A nanobody on the strands of a Deinococcus DUF5666 protein

The surface covered by the starting nanobody was a patch of neighbouring β-strands and an adjoining loop on a DUF5666 domain-containing protein from Deinococcus. A tryptophan, a glycine and several aliphatic side chains formed its middle, with basic residues to one side. All structures and outcomes described here are model predictions, and none was measured in an experiment.

Target sequence: MLCAALLALSPVAQASTPQPITLKLLREGVLLSGTLKLSRSDELLGVWSSAGRARLMRCEPRCKVVSSLPVPGTLTVGPDARARVVLGGTFKVGQRVGLVFRLKNSQILSVQAVVTR

Starting nanobody sequence: QVQLQESGGGLVQPGGSLRLSCAASGSISRIVVVGWYRQAPGKQREQVATILNGGETDYADSVKGRFTISRDNAKNTVYLQMNSLKPEDTAVYYCNAAYFPNSYDPSESWGQGTQVTVSS

The two are predicted to dock like this:
Amino acid sequence: MLCAALLALSPVAQASTPQPITLKLLREGVLLSGTLKLSRSDELLGVWSSAGRARLMRCEPRCKVVSSLPVPGTLTVGPDARARVVLGGTFKVGQRVGLVFRLKNSQILSVQAVVTR
Amino acid sequence: QVQLQESGGGLVQPGGSLRLSCAASGSISRIVVVGWYRQAPGKQREQVATILNGGETDYADSVKGRFTISRDNAKNTVYLQMNSLKPEDTAVYYCNAAYFPNSYDPSESWGQGTQVTVSS
Repeated sequence: MLCAALLALSPVAQASTPQPITLKLLREGVLLSGTLKLSRSDELLGVWSSAGRARLMRCEPRCKVVSSLPVPGTLTVGPDARARVVLGGTFKVGQRVGLVFRLKNSQILSVQAVVTR
Repeated sequence: QVQLQESGGGLVQPGGSLRLSCAASGSISRIVVVGWYRQAPGKQREQVATILNGGETDYADSVKGRFTISRDNAKNTVYLQMNSLKPEDTAVYYCNAAYFPNSYDPSESWGQGTQVTVSS
């Protein structure tokens, strides 16, 4: 029955070695920081932790909640980026947080991220 | 922690219909998204449709208007209604669930697959 686990490991649009995703601590949540790199252009439809769904934002310079974020090969998110992803809740520096990324065309992406200052 | 069992595949003529089922068991309250994927011989696995706990759906362009993903929470089952089937829909169809067994680990479960063959 080892073969069933191997099928779950089939490669899909998993990108090369992107920067690690980290979570910058906020007063009432965390802000995703890093770069999502995909082998093809795609669209980020949502991000979840065990605590719930993140808000996706486009900031120019005022931030608006959006339903999706384009990933034209790469998407940079963070405090200095025009694209932002915010998870609400209570977090601590050093905490590991599981994340699920729902993409339009690529298989679901699951990662761990660490909370930082 | 989440087990998935697909059923409903088979042989069907072009233009016909099938309904695939993906029954989930285990830690099902922790599932955030369920997806149907398919793989034809010699091709890469592709995403067909996804559904969230809240019912929001998304479809590959090649199946929009013909396939419908839905969820029956009482039965913990996700369905893929496939109408107007074409020979190019021939593939093994897989169910996938993404979930959080705990606060720090994401996890995925795959079903074993069910064969759909569309042929005269």

Residues are numbered sequentially along each chain, not by an antibody scheme. In the starting complex, the binder's CDR3 lay along the strands, with F100 against target W48, S49, S50 and G98 to V100. In CDR2, E56 formed salt bridges with target R53 and R102, and D58 paired with target K104. Each variant was made from, and compared with, the best design so far, called the reference. All edits were to the binder.

The variant F100W/S103H, in CDR3, was predicted to bind far worse. F100 had nestled between target W48 and V100, while S103 only grazed the nearby surface. Both replacements were bulkier and may not have fitted, but the model found no reliable pose that could show which was responsible.

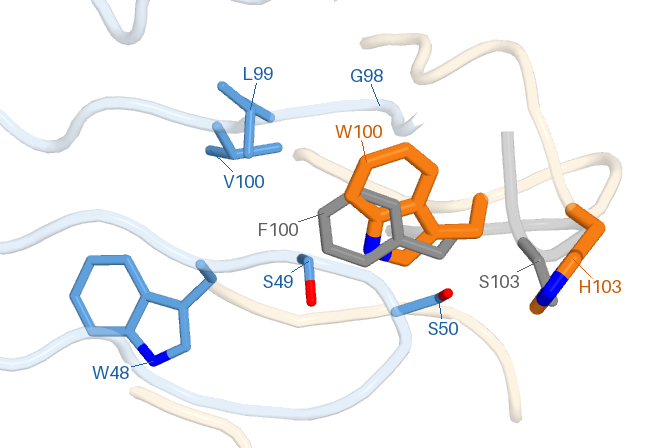
F100W/S103H beside target W48, S50, G98 and V100, with old side chains in gray, new ones in orange and target residues in blue. Dashes in these pictures mark polar contacts in a single prediction; the discussion ignores those that don't recur across predictions.

A98R, also in CDR3, was predicted to impair binding severely. The alanine had rested against target V100 and I108. Arginine still touched I108 and added hydrogen bonds to its backbone and to target S110, but binder E108 lost its own bond to S110, and binder P106 left target V111. A long, charged side chain probably crowded this largely nonpolar spot, at a cost the new bonds did not repay.

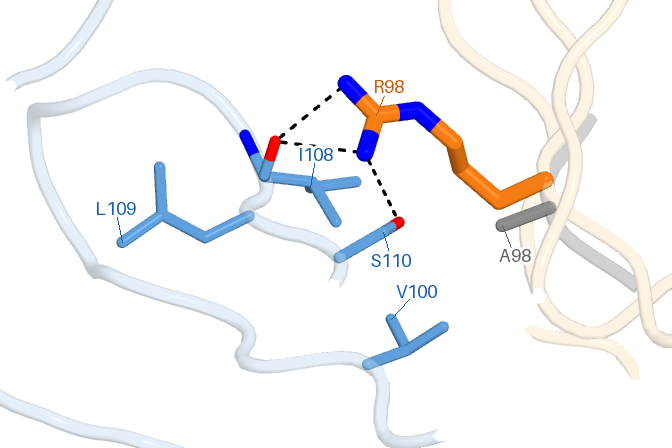
A98R near target V100, I108 and S110.

With N96P, at the base of CDR3, the nanobody was much less likely to bind, by the model. The asparagine had only brushed target I108, and proline made no lasting contact, so the contacts explain little. Proline lacks a backbone amide hydrogen and may have distorted the strand leading into the loop.

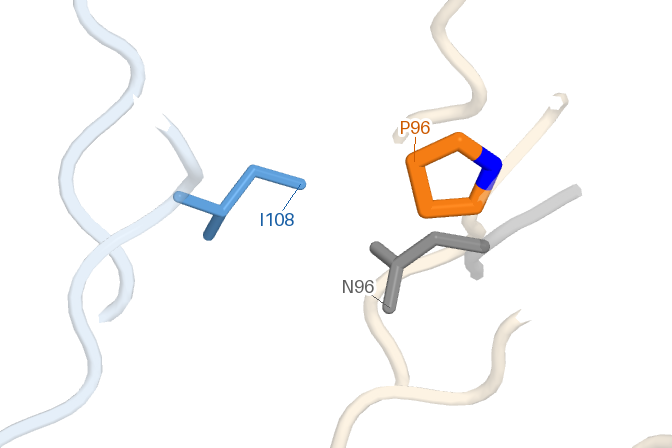
N96P near target I108.

A98K/Y104A/E108N was predicted to bind far worse. These CDR3 edits put a long cation beside target V100 and I108, removed the ring lying on target R96, and replaced the acid bonded to target S110. No dependable pose emerged. The lysine recalled A98R, although its effect could not be separated from the others.

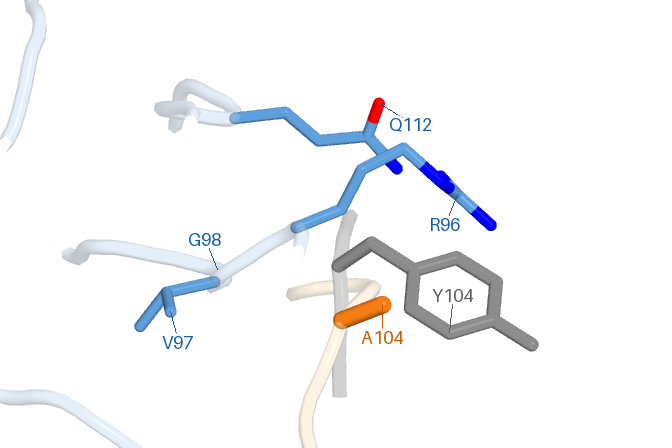
The Y104A edit beside target R96, G98 and Q112.

For F100W/Y104D, the model predicted a large loss of binding and could not place the nanobody with confidence. The variant enlarged the ring next to target W48 and exchanged the tyrosine on target R96 for an acid. Tryptophan at binder position 100 had now appeared in two such outcomes, which suggested a tight space without proving it.

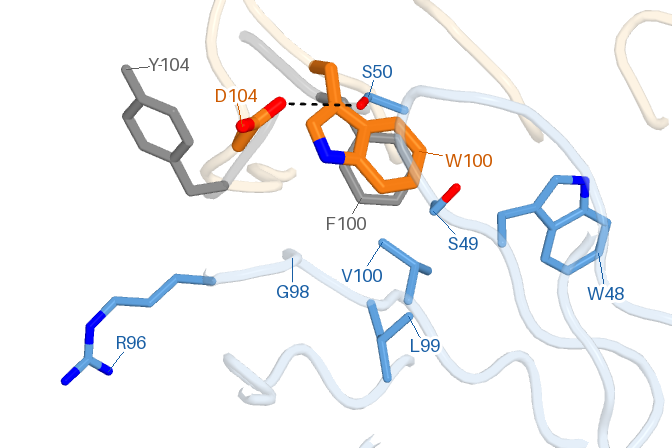
F100W/Y104D with target W48, R96, G98 and V100.

D105Y/E108T left predicted binding about the same. At binder position 105, a hydrogen bond to target Q112 gave way to packing against that residue. The shorter T108 lost the glutamate's bond to target S110, while binder P106 gained contact with target L99. Either these polar bonds were worth little or the new packing offset them. The starting design remained the reference.

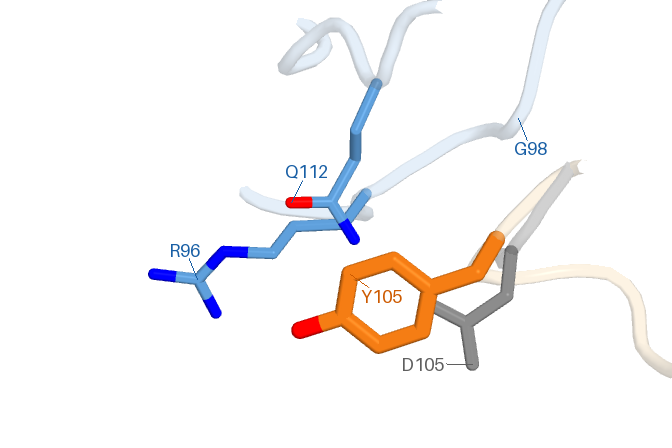
The D105Y edit near target R96, G98 and Q112.

E56N/D58K/F100Y was predicted to impair binding greatly, and it yielded no reliable pose. It neutralized the CDR2 acid paired with target R53 and R102, put a positive charge opposite target K104, and added a hydroxyl to the closely packed CDR3 ring. Lost charge complementarity was a plausible cause, but the tyrosine may also have contributed.

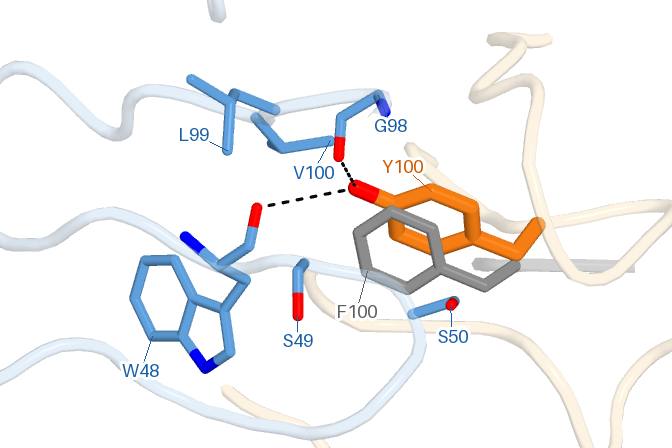
The F100Y edit among target W48, S50, G98 and V100.

P106I, in CDR3, was predicted to improve binding. Proline had lain on target G98, S110 and V111, and isoleucine kept G98 and S110 while reaching V100 in place of V111. Nearby, binder S103 gained a backbone hydrogen bond to target S50, although binder A98 and F100 lost some packing. A branched nonpolar side chain probably filled the space beside the target's glycine and valine better. This variant became the reference.

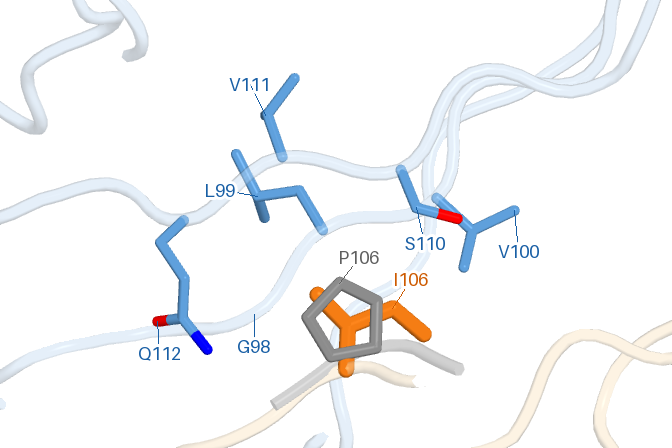
P106I over target G98, V100, S110 and V111.

The CDR2 variant L52W/G54N was predicted to bind better. Leucine had touched target W48 and R102, and tryptophan extended that contact to V100 and I108. N54 just reached target R53, where glycine had made no stable contact. Binder D58 gained a salt bridge to R102 as binder T50 lost its hydrogen bond there. The broad indole, suited to nonpolar side chains and to the flat face of an arginine, was the likelier source of the gain, though it was not tested alone. Both edits were carried forward.

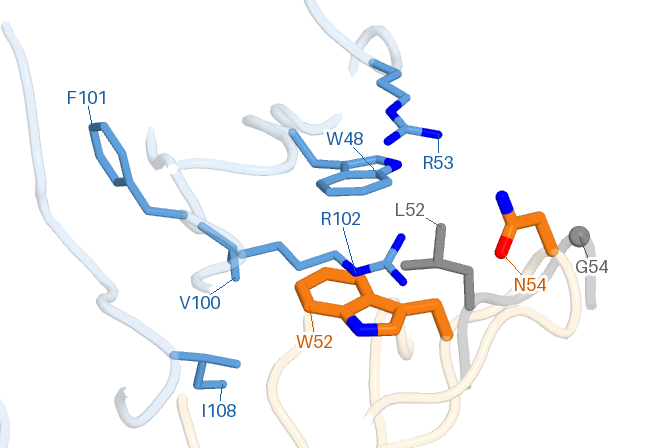
L52W/G54N with target W48, R53, V100, R102 and I108.

Y104A, made on its own, had little effect on predicted binding. The tyrosine had packed on target Q95 and R96. Alanine still touched R96 and kept the backbone-to-backbone hydrogen bond with target G98, a bond that needs no particular side chain. This part of CDR3 thus seemed to hold mainly through its main chain. The edit was not kept.

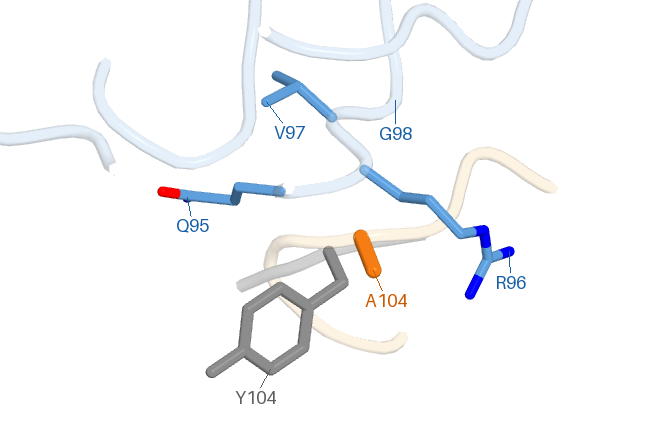
Y104A beside target Q95, R96 and G98.

V33S/E56D/A98V, with an edit in each CDR, made the nanobody more likely to bind, by the model. The pose shifted. S33, like the valine before it, only skimmed target I108. The shorter D56 kept the salt bridge to target R102 but not to R53, against which binder N54 now packed. Where alanine had lightly touched the strands, V98 met target V12, and binder framework residue Y37 settled on target P11. Binder N53 also gained a hydrogen bond to target W48. Recruiting the target's N-terminal segment may have supplied the gain, but no single edit could be credited. This variant became the reference.

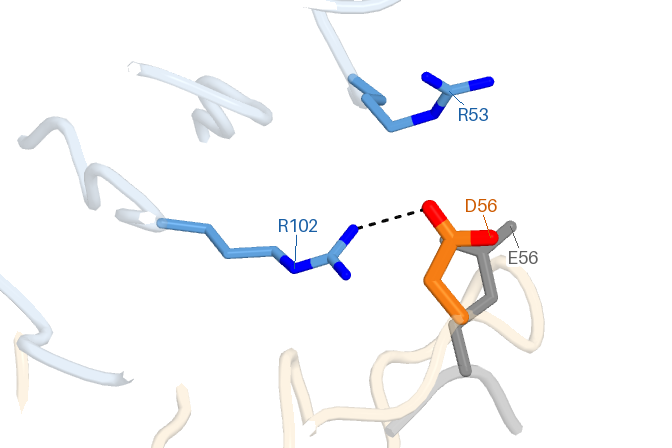
The E56D edit near target R53 and R102.

Predicted binding was essentially unchanged by D105T. In this pose the aspartate made only glancing contact with target Q112, as did the threonine. The position appeared to be peripheral, in keeping with the earlier tolerance of tyrosine, and the reference stood.

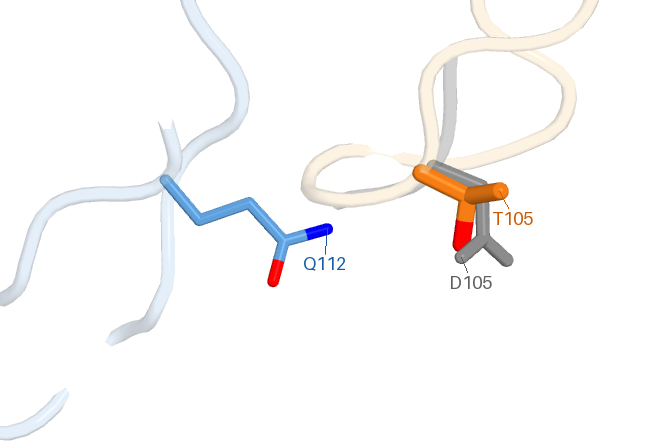
D105T near target Q112.

N96A was predicted to bind about as well as the reference and was not adopted. Both side chains merely brushed target P11, and the neighbouring contacts adjusted only a little. The asparagine thus seemed dispensable, which supported a backbone explanation for N96P, although that variant had been made in the earlier pose.

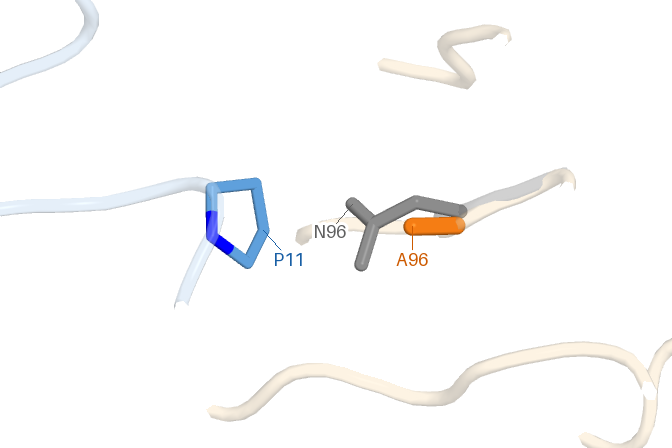
N96A near target P11.

D56G/Y104L was predicted to impair binding markedly. Glycine gave up the salt bridge and packing with target R102. Leucine lost the tyrosine's hydrogen bond to target R96 but still packed on R96 and Q112. Binder Y37 and V98 also lost their hold on target P11 and V12. Since an earlier reference had tolerated alanine at position 104, the missing acid was the more probable cause.

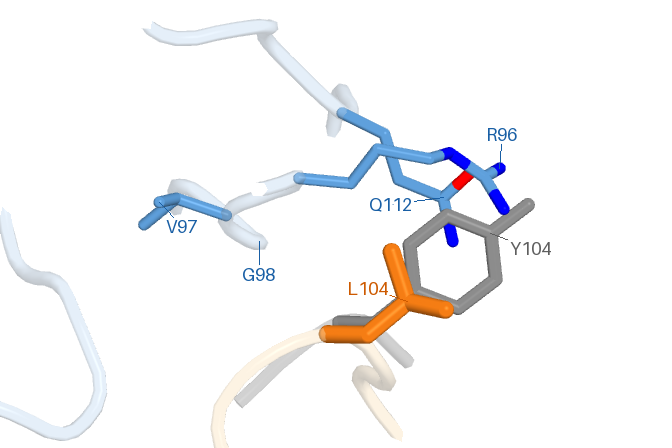
The Y104L edit beside target R96, G98 and Q112.

By the model, D56Y/S103D was far less likely to bind. Tyrosine packed on target R102 but could not form a salt bridge. D103 kept the serine's backbone bond to target G98 and added a hydrogen bond to target S50, while binder W52 lost contact with target V100 and binder Y37 with P11. Packing on the arginine apparently did not replace charge pairing, though the new acid in CDR3 may have carried its own cost.

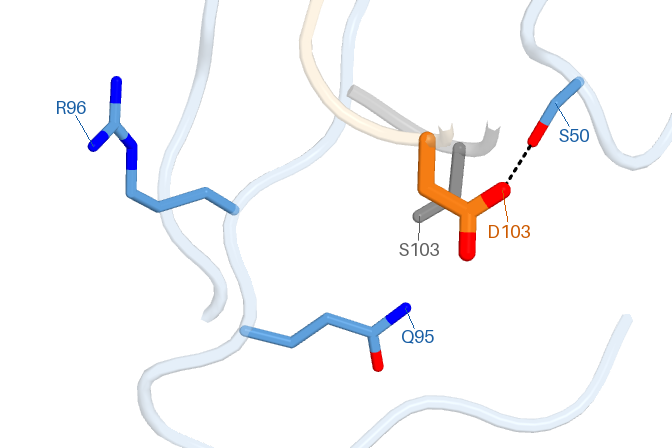
The S103D edit near target S50, Q95 and R96.

S33D/D56I/Y59S was predicted to bind much worse, and the model settled on no convincing pose. Binder S33 and Y59 had only grazed target I108 and S106, respectively, whereas D56 had paired with target R102. The variant again removed that acid, and it also placed a charge near the nonpolar I108. Either change could have been damaging.

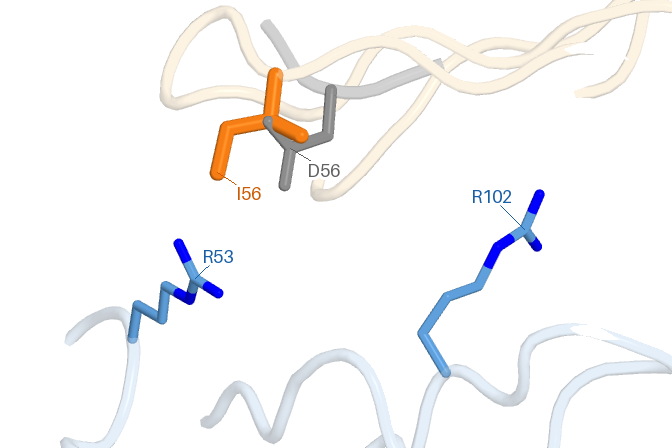
The D56I edit near target R53 and R102.

D58L/E108L was predicted to impair binding sharply. L58 lost the aspartate's salt bridge to target R102 and only brushed target K104. In CDR3, L108 still packed on target P11 but lost the glutamate's hydrogen bond to S10 and its contact with V12. Both losses may have mattered, since the neutral result with threonine at position 108 came before that residue faced the N-terminal segment.

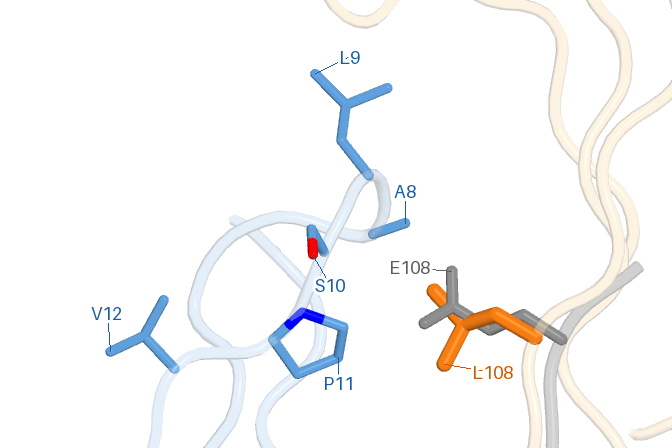
The E108L edit beside target S10, P11 and V12.

The best design overall was V33S/L52W/G54N/E56D/A98V/P106I. It was predicted to bind far better than the starting nanobody, and the model was confident of its interface.

Final nanobody sequence: QVQLQESGGGLVQPGGSLRLSCAASGSISRIVSVGWYRQAPGKQREQVATIWNNGDTDYADSVKGRFTISRDNAKNTVYLQMNSLKPEDTAVYYCNAVYFPNSYDISESWGQGTQVTVSS

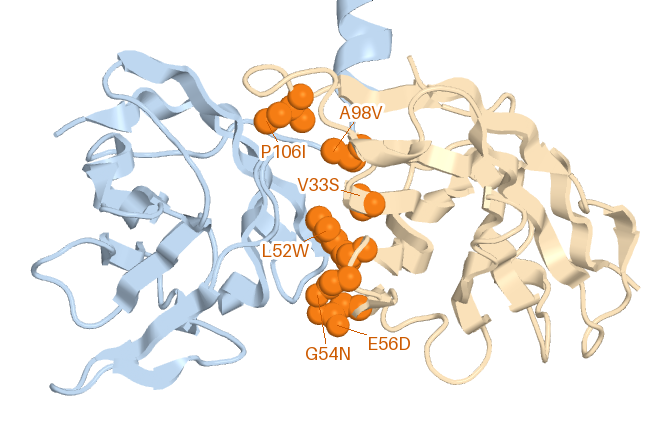
The final complex, with the target in pale blue, the binder in pale orange and side chains that differ from the start as orange spheres.

The predictions favored a binder that covered the target's W48, G98 and V100 with well-fitted nonpolar side chains: tryptophan at binder position 52, phenylalanine at 100 and isoleucine at 106. Beside this patch, they favored acids at binder positions 56 and 58, both paired with target R102. CDR3 held target G98 through its backbone, while the target's L9 to V12 segment was gripped by a small nonpolar side chain at binder position 98, by glutamate at 108, and by framework residues Y37, R45 and W110. The binder's side chains at 96, 104 and 105 had more latitude.

The predictions disfavored proline at binder position 96 and a long cation at 98. Every variant that enlarged F100, or removed the charge at 56 or 58, was also predicted to bind far worse, although each carried other edits. Extra hydrogen bonds did not ensure a gain, and the favored designs broadened their nonpolar contact while keeping negative charge against target R102.